# Substitutions in a minibinder against a VOC domain-containing protein

The target was a VOC domain-containing protein, with this sequence: MDGRFTVARWLPYAARPANTPECCMLSHVMVGSNDIARSKTFYDTLLGSVFGAPAAFVNQANSGHTRLFYRHAGSSFCVSEPIDDAPASPGNGTTVGFVCDSPEQVRAFHDAAVAAGATSIEEPPGLRDSTMGPTWLAYVRDPDGNKLCAIHRP

The starting design was an 88-residue minibinder: SPEAVRELFEEVLRILERAVRKHRAFGASMTEARRQGLVARTKRIVARAIERRGMADTQQAQEIYDVLDRVESMEDIDEVVRLMEAHN

Structure prediction before any mutation:
Amino acid sequence: MDGRFTVARWLPYAARPANTPECCMLSHVMVGSNDIARSKTFYDTLLGSVFGAPAAFVNQANSGHTRLFYRHAGSSFCVSEPIDDAPASPGNGTTVGFVCDSPEQVRAFHDAAVAAGATSIEEPPGLRDSTMGPTWLAYVRDPDGNKLCAIHRP
Amino acid sequence: SPEAVRELFEEVLRILERAVRKHRAFGASMTEARRQGLVARTKRIVARAIERRGMADTQQAQEIYDVLDRVESMEDIDEVVRLMEAHN
């Protein structure tokens, strides 16, 4: 049974514990794609090489829309073709952050993303001071311009 | 304008090429209904691009609509792409 994805929360209630303290606050994050095959190659490669994640679960609708689902630890990162058939655009001011276990994994994320077709943006991978303590960060845009962050808090 | 016409056909080609690439990537796992959905969506995206550009009443738009009216499969889309690329 494939009801272990948090996407089961988008359908009947039977699989969703209401008061589990370990549940992620976010069920999912969905970003848009203008070339879903390119997106699948990019994210399968990136998330597979950095996190050991399996290739996307692919949902193909009779409407001709395809969605990719990457489930991890009770939540999903998702990529979709826009339902209204307009071009996908990145949300200005939007960033999706990926948790990394070390500074090395932050660099690996950045370098693997760029090798797979992302654009490195802002400062190179490195340590930043913040009001919440030192934080390792890297920022890229995926091939559709969606902003991604790799983040490690020591 | 000649630039606007060129830009329209280039966008149409990109739309069709993306559909062909998607079909090559996912087509083995598609049912016939899903393949027909991909064809239909591809036509909707082209029509939307023509409308967005304000070119719906042009001769070029009519030529595109006439071609798409004869398209029934992803193989037909692939053939249109090949012809557009060969034409220059």

The site on the target comprised a helical patch around Ile36, Ala37 and Lys40, a strand-and-loop segment from Val58 to Thr66, and loops bearing the acidic residues Asp35, Glu81 and Asp85. The binder faced it with its first two helices.

All structures and binding effects described here were computed, and none was measured. Each variant was compared with the parent sequence, meaning the best design up to that point.

## K22E

Binder Lys22, in helix 1, lay against target Ile36, formed a salt bridge with Glu81, and hydrogen-bonded to Thr66 and the Gly64 backbone. Once K22E was made, the binder was predicted to grip the target far more loosely than the parent sequence did.

Glutamate still reached target Ile36 and Thr66, but it lost the backbone bond and placed a negative charge beside Glu81. Attraction had probably become repulsion, and lysine was retained.

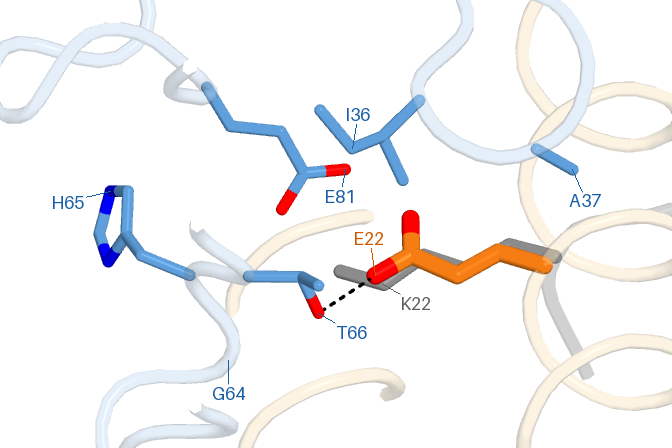
K22E is shown with the old side chain in gray, the new one in orange, and target Ile36, Gly64, Thr66 and Glu81 in blue. Here and below, any dashes link polar atoms that lie close in one sampled model; some don't hold up in repeat predictions, and the text doesn't count them.

## G37L

Binder Gly37, in helix 2, only grazed target Asn62, Ser63 and Gly64. The prediction marked G37L as affinity-reducing, and it was set aside.

Leucine rested against target Gly64 and binder Arg34 gained a hydrogen bond to target Asn62, but binder Arg44 lost its bond to the target's Ser63 backbone. Added bulk may have shifted a closely fitting helix.

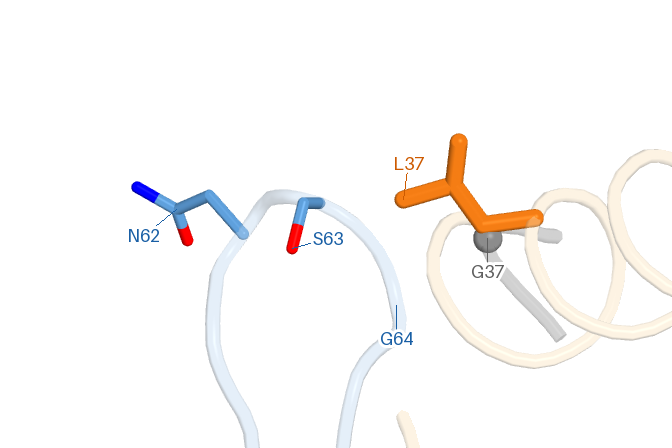
G37L is shown with target Asn62, Ser63 and Gly64.

## K22N

This variant put a shorter, neutral amide in place of binder Lys22, which contacted target Ile36, Gly64, Thr66 and Glu81. The K22N mutant was classified as strongly affinity-reducing in the prediction and was discarded.

Asparagine made only a hydrogen bond to target Glu81, although binder Phe26 gained packing against target Gln60 and Thr66. Polarity alone apparently could not replace lysine's reach and charge.

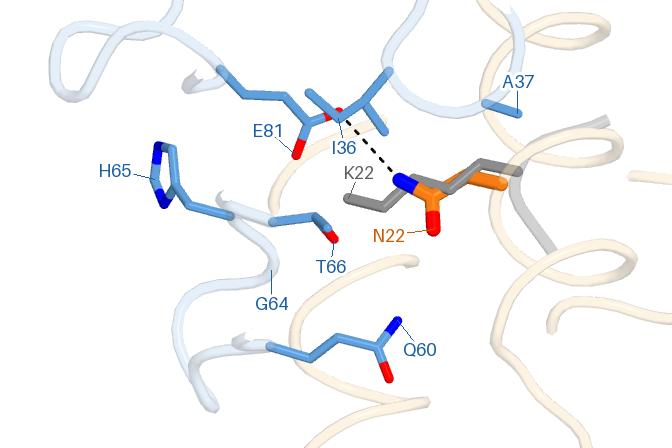
K22N is shown with target Ile36, Gln60, Gly64, Thr66 and Glu81.

## I45K

Binder Ile45, in helix 2, made only glancing contact with target Asp85. With I45K in place, the binder was expected to hold the target more loosely, so the parent sequence stood.

Lysine lay against target Asp85 without forming a salt bridge. Binder Arg41 gained a hydrogen bond to the target's Gly64 backbone but lost its bond to His65 and its packing against Glu81, while binder Ser29 lost its bond to target Gln60. Another long, positive side chain may have disturbed the neighboring arginines.

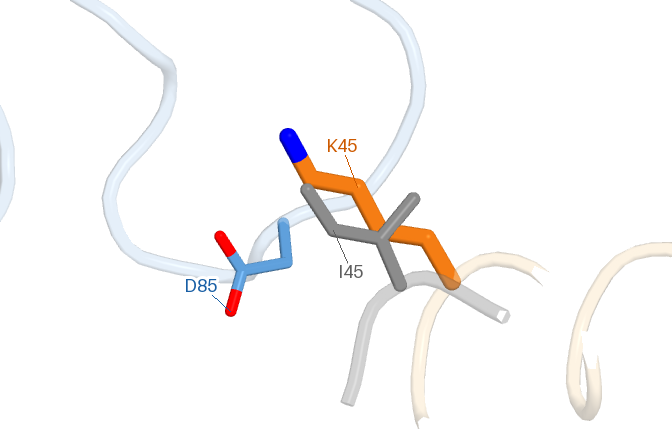
I45K is shown with target Asp85.

## R41N

Binder Arg41, in helix 2, nestled against target Gly64, His65 and Glu81, hydrogen-bonded to His65, and formed salt bridges with Glu81 and Asp85. The computed annotation for R41N was strongly affinity-reducing, and arginine was retained.

The variant could not be placed reliably on the target, so its contacts were unknown. A short, uncharged amide was presumably unable to span the acidic residues.

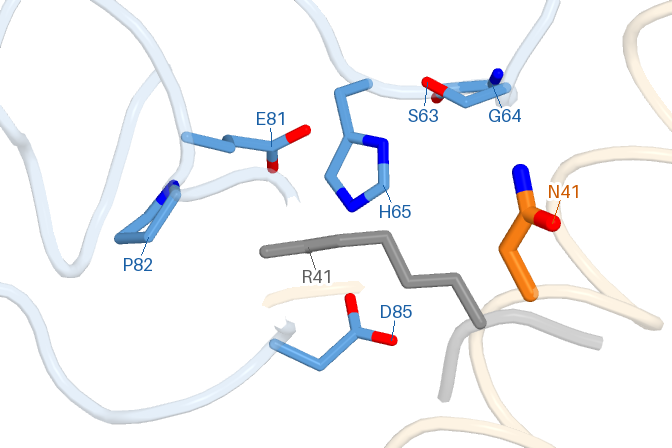
R41N is shown with target Gly64, His65, Glu81 and Asp85.

## R41T

Threonine, small and branched, next replaced binder Arg41, the partner of target Gly64, His65, Glu81 and Asp85. The R41T mutant fell in the strongly affinity-reducing class by prediction and was dropped.

Again, no dependable bound arrangement emerged. Together, the variants at this position suggested a need for arginine's length, its charge, or both.

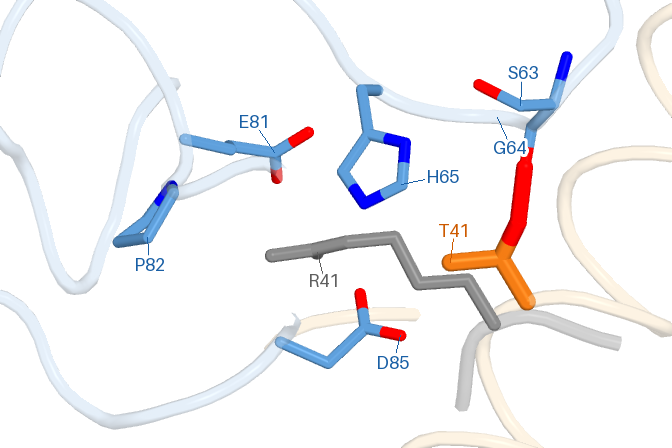
R41T is shown with target Gly64, His65, Glu81 and Asp85.

## R34W

Binder Arg34, in helix 2, lay against target Gln60 and hydrogen-bonded to its backbone. After R34W, the binder was predicted to grip the target about as tightly as the parent sequence, which was kept.

Tryptophan preserved the packing, and its backbone bonded to target Asn62. Binder Phe26 gained contact with target Gln60, while binder Ser29 and Arg48 lost their respective contacts with target Gln60 and Ala86. Gains and losses may have roughly canceled.

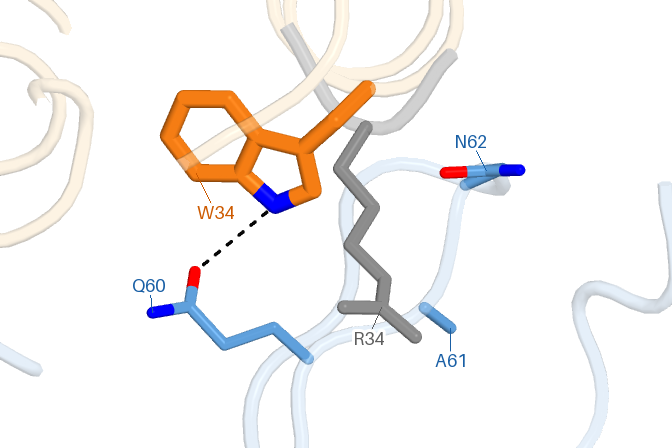
R34W is shown with target Gln60, Ala61 and Asn62.

## R21F

Binder Arg21, in helix 1, formed a salt bridge with target Asp35. The prediction labeled R21F strongly affinity-reducing, and it was not carried forward.

The complex could not be modeled with confidence. Phenylalanine cannot form a salt bridge, so the lost charge pair may have helped to position helix 1.

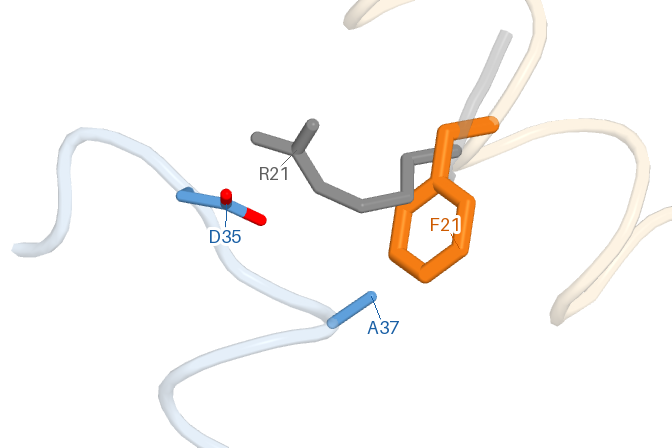
R21F is shown with target Asp35 and Ala37.

## K22A

Alanine removed most of the binder's Lys22 side chain, which reached target Ile36, Gly64, Thr66 and Glu81. The K22A mutant's computed classification was strongly affinity-reducing, and lysine again stayed.

Alanine merely brushed target Ile36 and Ala37, and new packing between binder Phe26 and target Gln60 did not compensate. Since acidic, polar and small replacements all fared poorly, this position probably required a long, positive side chain.

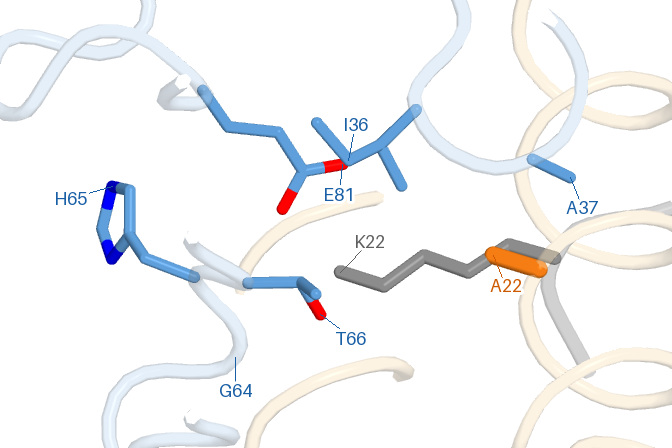
K22A is shown with target Ile36, Ala37, Gly64, Thr66 and Glu81.

## R24E

Binder Arg24, in helix 1, had no persistent contact with the target. Once R24E was made, the binder was predicted to grip the target more tightly, and this variant became the parent sequence.

Glutamate made no lasting contact either, so the interface did not explain the gain. A better charge balance on an arginine-rich helix was one possibility.

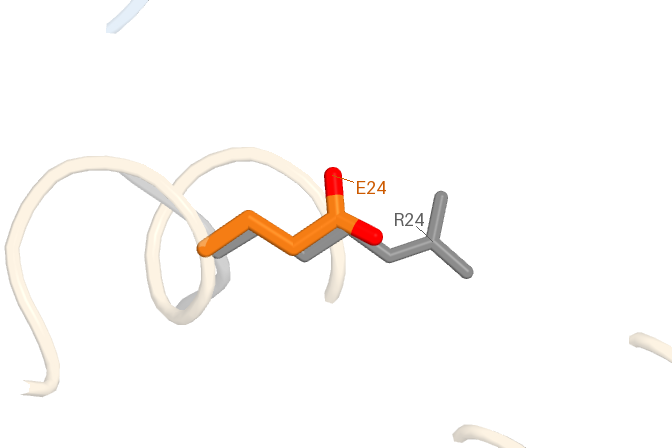
R24E is shown with no target residue near enough to be drawn.

## R44A

Binder Arg44, in helix 2, formed a salt bridge with target Asp85 and hydrogen-bonded to the Ser63 backbone. The predicted annotation for R44A was strongly affinity-reducing, so it was discarded.

Alanine did not engage the target steadily. Binder Ile45 settled against target Asp85, but binder Ser29 and Met30 lost contact with target Gln60, and binder Arg41 lost its packing against target Gly64. The arginine at position 44 probably steadied the interface beyond its own partners.

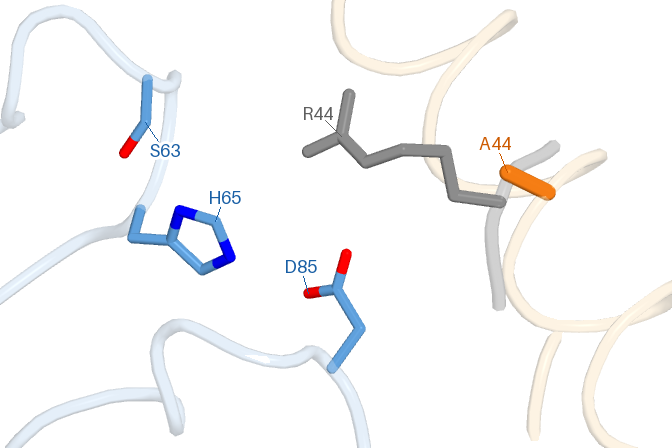
R44A is shown with target Ser63, His65 and Asp85.

## R34A

This substitution truncated binder Arg34, which rested on target Gln60 and bonded to its backbone. The R34A mutant was classed as affinity-neutral by prediction, leaving the parent sequence unchanged.

Alanine lost the hydrogen bond but still touched target Gln60. Binder Phe26 and Ala33 gained packing against target Gln60 and Asn62, respectively, which may have offset the loss.

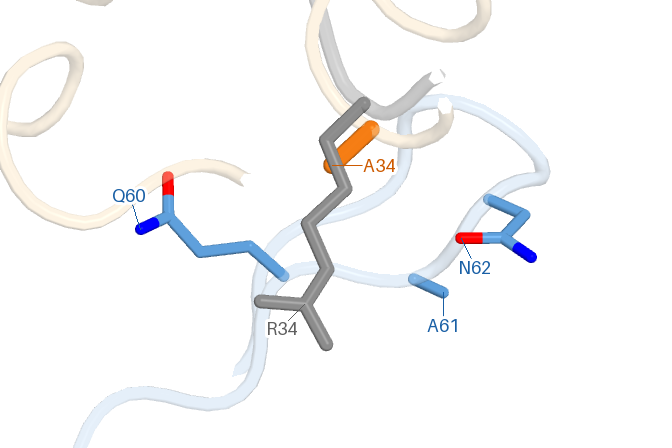
R34A is shown with target Gln60, Ala61 and Asn62.

## A25K

Binder Ala25, in helix 1, lightly touched target Ala37. With A25K, the binder was expected to hold the target far more loosely than the parent sequence did, and alanine was kept.

Lysine lay against target Ala37 and Lys40 and hydrogen-bonded to Thr41, so the contacts alone did not explain the loss. Crowding, or a positive charge near target Lys40, may have outweighed them.

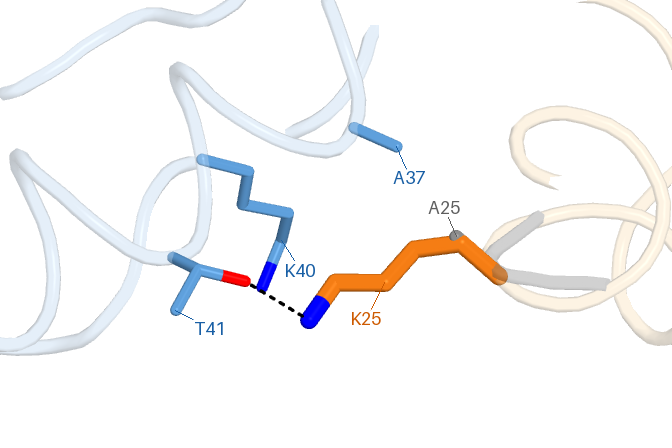
A25K is shown with target Ala37, Lys40 and Thr41.

## I45V

Valine, one carbon smaller, replaced binder Ile45, which skimmed target Asp85. The computed annotation for I45V was affinity-enhancing, and it joined R24E in the parent sequence.

Binder Val45 and Arg44 now packed against target Asp85, and binder Arg52 reached target Pro87, although binder Arg18 came near the like-charged target Arg38. Lysine at position 45 had also touched Asp85, so that contact was unlikely to be the whole explanation. A smaller, neutral side chain perhaps let helix 2 settle closer.

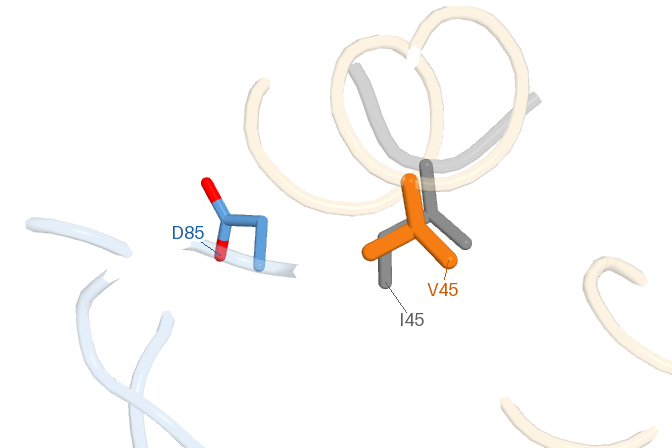
I45V is shown with target Asp85.

## R34Q

In the updated parent sequence, binder Arg34 lay against target Gln60 and Asn62 and bonded to the Gln60 backbone. The R34Q mutant was predicted to be affinity-enhancing and was carried forward.

Glutamine kept the packing and hydrogen bond at target Gln60 but no longer rested on Asn62, so no added contact accounted for the gain. It may have helped by shedding arginine's charge while preserving the bond that tryptophan and alanine had lost, although those were tested in earlier parent sequences.

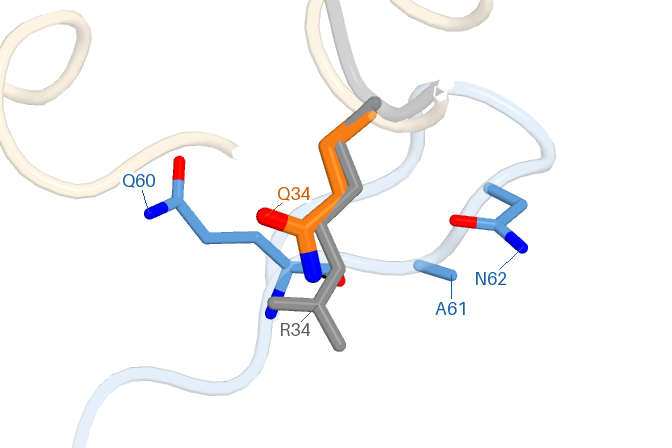
R34Q is shown with target Gln60, Ala61 and Asn62.

## R24E, R34Q and I45V together

The best design carried these three substitutions and was predicted to bind far better than the starting design.

Its sequence was: SPEAVRELFEEVLRILERAVRKHEAFGASMTEAQRQGLVARTKRVVARAIERRGMADTQQAQEIYDVLDRVESMEDIDEVVRLMEAHN

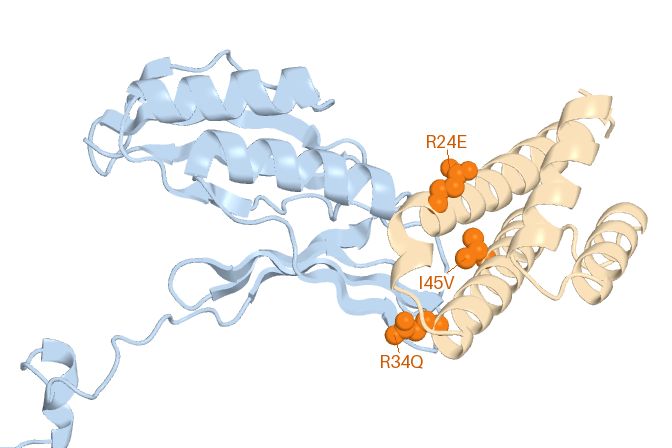
The final complex is shown with the target in pale blue, the binder in pale orange, and the R24E, R34Q and I45V side chains as orange spheres.

The predictions favored long, positive binder side chains aimed at the target's acidic residues: Arg21 at Asp35, Lys22 at Glu81, Arg41 between Glu81 and Asp85, and Arg44 at Asp85. Every replacement tried at these positions carried a large predicted cost. Binder Phe26 supplied hydrophobic packing against target Ile36, Ala37, Lys40 and Val58, though it was never varied.

Around this core, the predictions favored glutamate at binder position 24, a neutral hydrogen-bonding side chain at the tolerant position 34, and a compact nonpolar one at 45. They argued against enlarging binder Ala25 or Gly37, and against adding positive charge indiscriminately, since lysine at either 25 or 45 lowered the modeled affinity.